User: The target is a pyridoxamine 5'-phosphate oxidase-related FMN-binding protein from Actinomycetes.

Target sequence: MTEGERDRQLQVLDVDECYRLLATEQIGRLGVNAEHYPLIFPVNFALDGTTIVIRTDTGTKLSAADHANVTFEVDQIDRGTRAGWSVLVRGLAEEVTAEHRAELVERTRASGVEPWAPGEHGHWMRLIPQQISGRRIVPGRLPPAFEPAAYP

Starting binder: QSDIIRMLERMLNFLRAAQEEDDEDQDIEENDQQMQVYLYFYRVNKDEFTKKEKKLFTYLIKKIKKIVKLSEKAKKKVKEFLEAYKKEQ

Backbone model:
């Protein structure tokens, strides 16, 4: 372990901070187990209270996620400071279709997930988290040993 | 089904599964994460719970606390929740 790595702090985030961070982003990564492989694809999302509402145009991968345990991940990494955070959600996902109660369909669509293109054939999912965990890495400071006078 | 009913069903399933586990197989960190999700869900969605749903939620929290291993931090959060619920009755 380098000295710079010792100066960085790894923070384990509580559930409140995890939800606060999720609320600042609009794109995440949905993980599903399809055809004996873990598949990961980007999705638009928003929060409806504690529920993650996901919109995607991927019908086949949605079948693997419907009524299934899935993962969902969001992160933000600053390349300049090499610091950032990640939140991992594990939970049960369900696709919401016209066969569901109208109130649930309306609430799901009212969550504010905006597709990025016209002509999309979007699928809507609700993910109710079972576990949520998060980590943050904060920047360290450079030690004074980098002064040029220290090198004859 | 509403998200509240789905969460209550998950809590019941968690309780039933925990009742069948040996103490040696329990993972305290995972149990803490699960309990934190339940308590957070309630806090955010409390106004959407019916009176019966609040009572069932609280009952399930009490039973889960008795059966699963939790850190002292998580036990304290559960105690605070139960005290707040009692005052609201």
């Amino acid at each position: 372990m380098t000295e710079g790595e010792r100066d960085r702090q790894l923070q384990v985030l509580d559930v409140d901070e995890c939800y606060r961070l999720l609320a600042t982003e609009q794109i995440g990564r949905l993980g599903v187990n399809a055809e004996h492989y873990p598949l990961i694809f980007p999705v638009n999302f928003a929060l409806d209270g504690t529920t993650i509402v996901i919109r995607t145009d991927t019908g086949t991968k949605l079948s693997a996620a419907d009524h299934a345990n899935v993962t969902f991940e969001v992160d933000q990494i600053d390349r300049g400071t090499r610091a950032g955070w990640s939140v991992l959600v594990r939970g049960l996902a369900e696709e919401v279709t016209a066969e569901h109660r109208a109130e649930l369909v309306e609430r799901t669509r009212a969550s504010g997930v905006e597709p990025w293109a016209p002509g999309e054939h979007g699928h809507w999912m609700r993910l109710i988290p079972q576990q949520i965990s998060g980590r943050r890495i904060v920047p360290g400071r450079l030690p004074p040993a980098f002064e040029p006078a220290a090198y004859p | 089904q509403s998200d509240i009913i789905r969460m209550l069903e998950r809590m019941l399933n968690f309780l039933r599964a925990a009742q069948e586990e040996d103490d040696e197989d329990q993972d305290i960190e995972e149990n803490d994460q699960q309990m934190q999700v339940y308590l957070y869900f309630y806090r955010v969605n409390k106004d959407e719970f019916t009176k019966k749903e609040k009572k069932l939620f609280t009952y399930l929290i009490k039973k889960i606390k008795k059966i699963v291993k939790l850190s002292e931090k998580a036990k304290k959060k559960v105690k605070e929740f139960l005290e707040a619920y009692k005052k609201e009755q």

Expert: All structures and effects on binding here are computed, not measured.

User: What does the binder substitution D3N do?

Expert: It is predicted to bind far worse. Asp3, in the binder's first helix, forms a salt bridge with target Arg126, hydrogen-bonds to Thr51 and touches Ile128. With asparagine, no reliable placement emerges. The negative charge probably matters, despite the target's nearby Asp48.

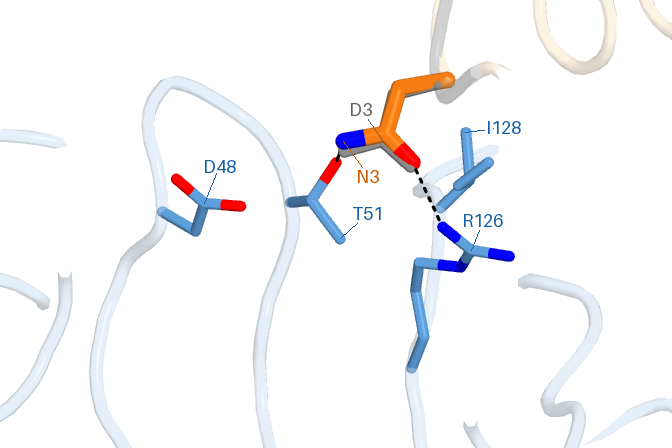
D3N beside target Asp48, Thr51, Arg126 and Ile128, with the old side chain gray, the new one orange and target residues blue. Here and below, any dashes link polar atoms that lie close in one sampled model; the discussion ignores those that don't recur across predictions.

User: What about Q36F with R43S, in the second helix?

Expert: The pair is computed to be strongly unfavorable, leaving the binding position uncertain. Binder Gln36 touches target Val15, while binder Arg43 pairs with target Asp16. Serine cannot form that salt bridge, a plausible cause, though neither substitution is tested alone.

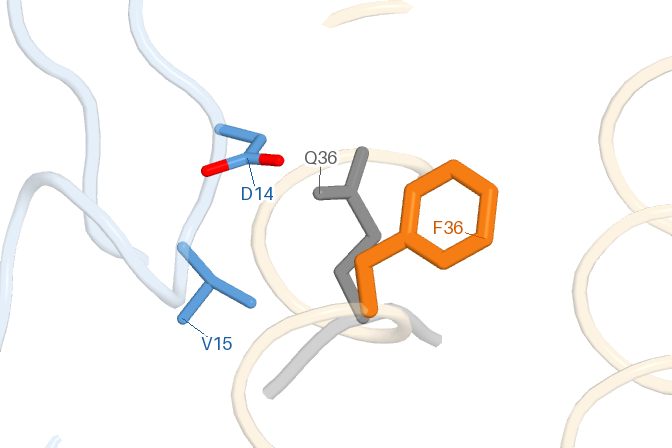
Q36F, overlaid on the earlier pose, near target Asp14 and Val15.

User: And Y40E?

Expert: This candidate is predicted to bind much worse, with no dependable pose. The binder's Tyr40 lies against target Val15, Asp16, Tyr19 and Thr50. Glutamate probably fails to replace the ring's broad surface, and would bring negative charge near Asp16.

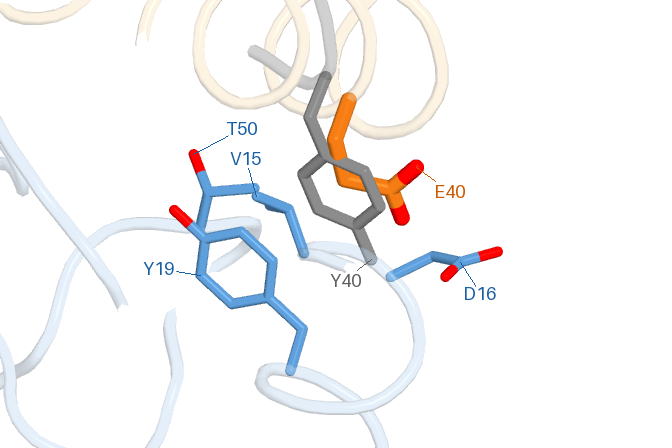
Y40E with target Val15, Asp16, Tyr19 and Thr50.

User: How does the neighboring F41Q fare?

Expert: It is computed to be favorable and becomes the reference, the best design so far. Binder Phe41 rests on target Thr50. Glutamine keeps that contact and adds hydrogen bonds to target Tyr19 and the Pro129 backbone, suggesting that this spot rewards a polar tip. Binder Gln33 also bonds to the target's Ile132 backbone, while binder Gln36 and Val37 lose some packing.

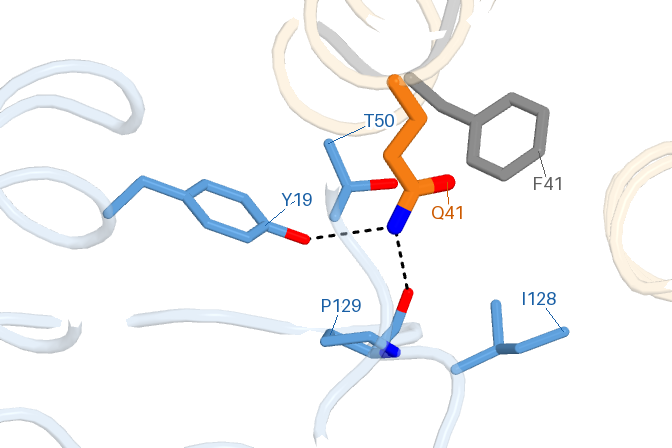
F41Q with target Tyr19, Thr50, Ile128 and Pro129.

User: What happens with Q36R?

Expert: Predicted binding is essentially unchanged, so the reference stays. Either side chain only grazes target Val15, and the added charge finds no partner.

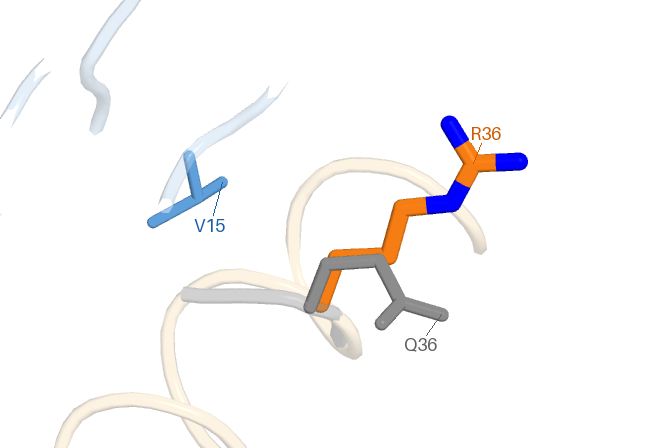
Q36R near target Val15.

User: And R10M together with Q36E?

Expert: This candidate is predicted to bind better and becomes the reference. In the binder's first helix, Arg10 touches target Gly91, Leu92 and Gln130, hydrogen-bonding to the last. Methionine gives up that bond and lies against Leu92, Ile128 and Gln130, a partly hydrophobic strand surface that plausibly suits it. Binder Glu36 makes fuller contact with target Val15, and binder Val37 regains target Ile132, though binder Arg6 loses its bond to the Leu92 backbone. The credit cannot be divided between the substitutions.

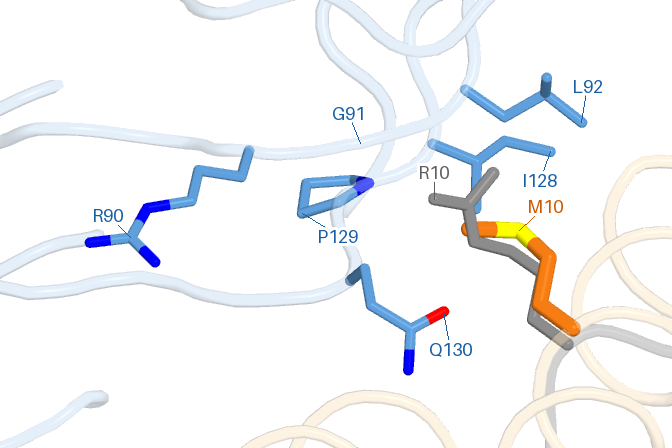
R10M with target Arg90, Gly91, Leu92, Ile128, Pro129 and Gln130.

User: What does Q34S do in the second helix?

Expert: The substitution is computed to be favorable and is carried forward. Serine keeps glutamine's hydrogen bonds to the side chain and backbone of target Gln130, and adds bonding to Gln131. Binder Glu30 now forms a salt bridge with target Arg90 and bonds through its backbone to Gln131, which binder Gln33 also touches. The shorter side chain may let the helix settle closer to this strand.

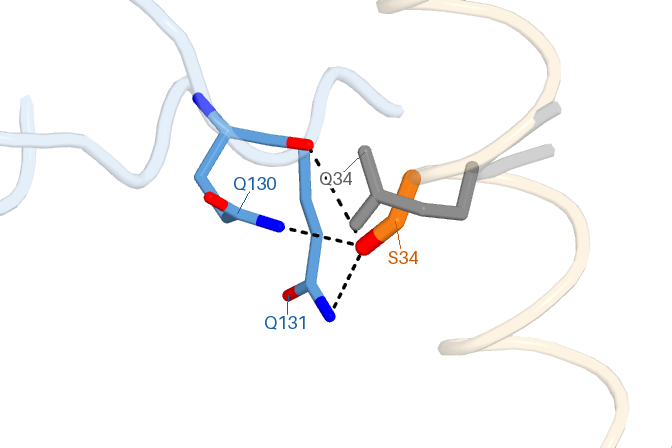
Q34S with target Gln130 and Gln131.

User: How about T58A?

Expert: It is computed to be neutral, and the reference keeps threonine. Neither residue at this position in the binder's third helix has lasting contact with the target.

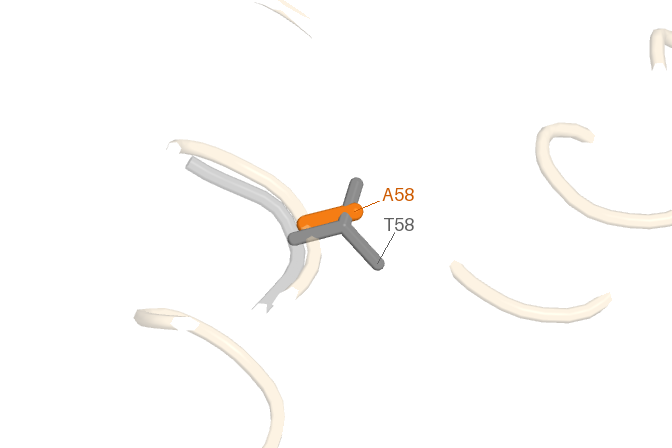
T58A, with no target residue close enough to show.

User: What comes of M10N?

Expert: The candidate is predicted to bind about as well, so Met10 stays. Asparagine trades packing against target Leu92 and Ile128 for hydrogen bonds to Gln130 and the Ile128 backbone. Binder Arg6 gains bonds to the target's backbone, while binder Gln33 and Tyr38 lose contacts with target Gln131 and Gln130, respectively. These exchanges seem to balance, so position 10 need not be hydrophobic.

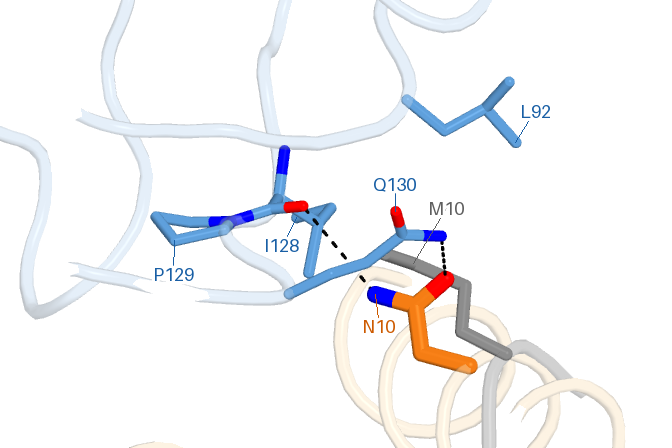
M10N with target Leu92, Ile128, Pro129 and Gln130.

User: And E30D?

Expert: The prediction hardly moves, and Glu30 is retained. Aspartate preserves the salt bridge with target Arg90 and the bond from the binder's backbone to target Gln131, adding some packing there. Either acidic side chain apparently reaches far enough.

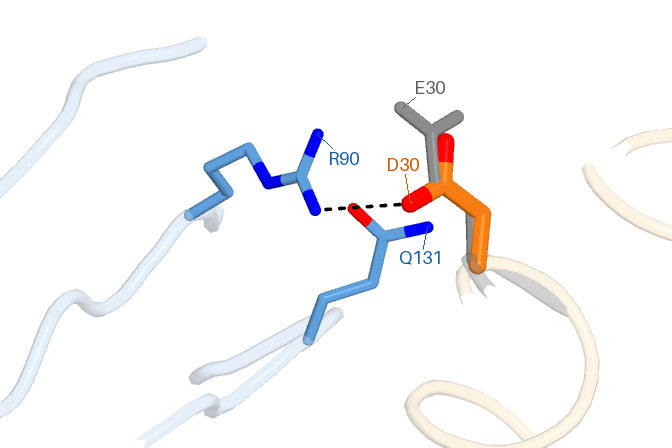
E30D with target Arg90 and Gln131.

User: What about F14K combined with E48D?

Expert: Together they are computed to be highly unfavorable, and the binder has no convincing placement. Its Phe14 only brushes target Gln130, while its Glu48 pairs with target Arg107. Aspartate might fall short of that partner, or lysine might disturb the binder's first helix; this candidate cannot separate the two.

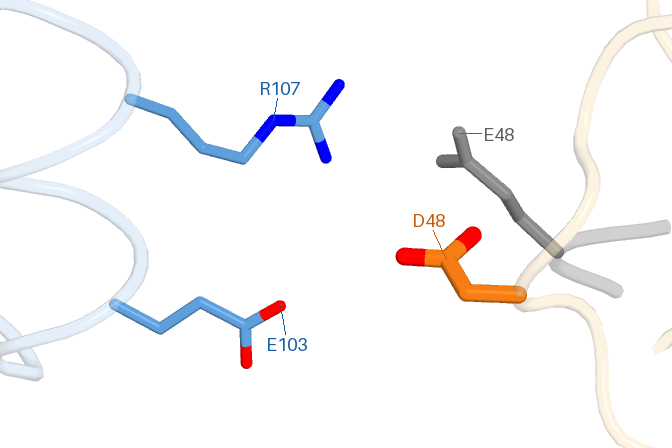
E48D, overlaid on the earlier pose, near target Glu103 and Arg107.

User: How does R6Y turn out?

Expert: It is predicted to bind worse, so Arg6 remains. In the binder's first helix, arginine forms a salt bridge with target Glu94 and touches Ile128. Tyrosine lies against Leu92, Glu94 and Ile128 and hydrogen-bonds to Glu94, but lacks the charge. The bridge from binder Glu48 to target Arg107 also disappears. The extra packing apparently does not make up for the lost charge pairs.

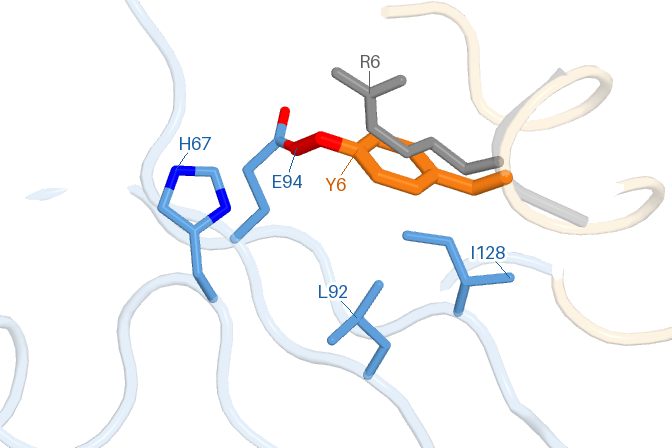
R6Y with target His67, Leu92, Glu94 and Ile128.

User: And M10I with S34Q?

Expert: This combination is computed to be unfavorable and is not kept. Binder Ile10 touches target Ile128 and Gln130 but misses Leu92. Restoring binder Gln34 preserves bonding to the target's Gln130 backbone but loses the other hydrogen bonds to Gln130 and Gln131. Binder Glu30 and Gln33 also lose hold of Gln131. That fits the earlier preference for serine, although isoleucine may contribute.

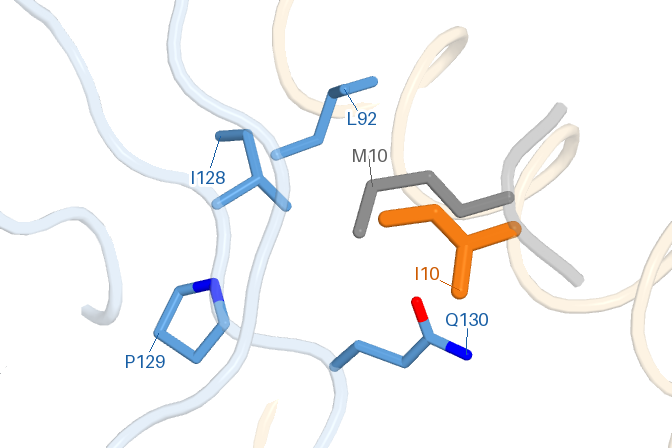
M10I with target Leu92, Ile128, Pro129 and Gln130.

User: What if S34Q comes with V37N?

Expert: Predicted binding is about level with the reference, which stands. Binder Gln34 bonds to target Gln130 and touches Gln131, but loses serine's bond to the Gln130 backbone. Binder Val37 lies along the target from Pro129 to Ile132; asparagine keeps the Ile132 contact and hydrogen-bonds to Tyr19 and the backbones of Pro129 and Gln130. These bonds may offset the loss of serine, but V37N is not tested alone.

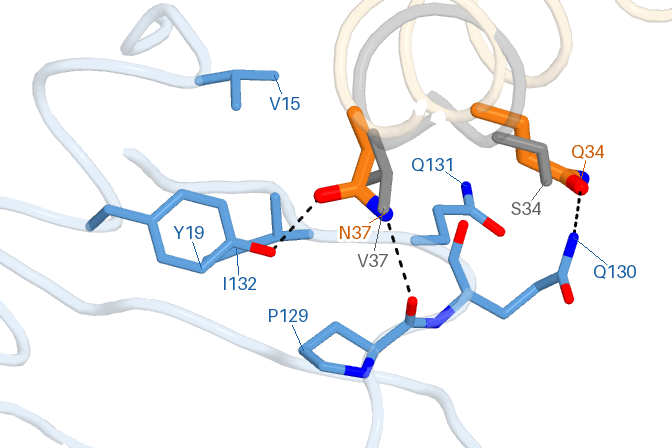
V37N and S34Q with target Val15, Tyr19, Pro129, Gln130, Gln131 and Ile132.

User: What does D25E do?

Expert: It makes no appreciable computed difference and is not adopted. The position lies in a binder loop, where neither acid steadily contacts the target.

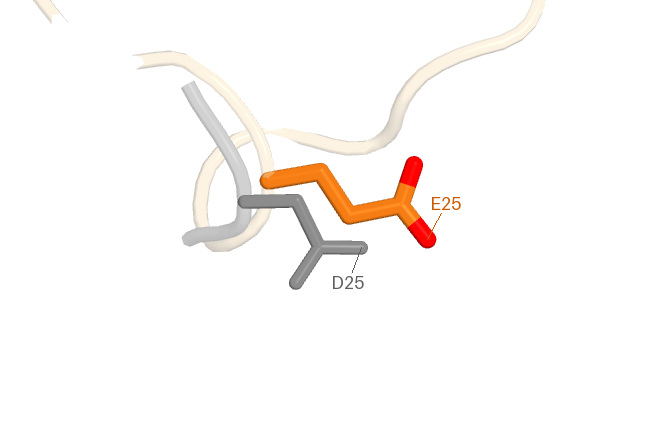
D25E, with no target residue close enough to show.

User: Which design is best overall?

Expert: The reference carrying R10M, Q34S, Q36E and F41Q is predicted to bind far better than the starting binder, with a confidently modelled interface.

Its sequence: QSDIIRMLEMMLNFLRAAQEEDDEDQDIEENDQSMEVYLYQYRVNKDEFTKKEKKLFTYLIKKIKKIVKLSEKAKKKVKEFLEAYKKEQ

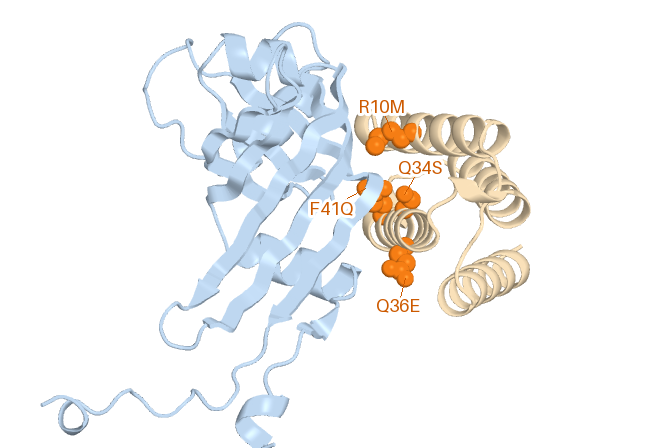
The final complex, with the target pale blue, the binder pale orange and side chains that differ from the start as orange spheres.

User: What does this target want from a binder?

Expert: The predictions favor two helices covering the target's Ile128 to Ile132 stretch and the patch around Tyr19 and Thr50. On the first helix, they favor acidic Asp3 facing target Arg126, basic Arg6 facing target Glu94, and either methionine for packing or asparagine for hydrogen bonding at position 10.

On the second helix, they favor Tyr40's ring against the target's Val15, Asp16 and Tyr19, with polar Gln41 reaching the Pro129 backbone. Small, polar Ser34 suits target Gln130 and Gln131, with Val37 alongside, though Gln34 with Asn37 does comparably. Either acid at position 30 pairs with target Arg90. Binder Arg43 and Glu48, opposite target Asp16 and Arg107, look worth keeping, although both are changed only alongside other substitutions.

The predictions argue against neutralizing Asp3, putting glutamate at position 40, or trading Arg6's charge for an aromatic ring. They also disfavor the pairs Q36F with R43S, F14K with E48D, and M10I with S34Q.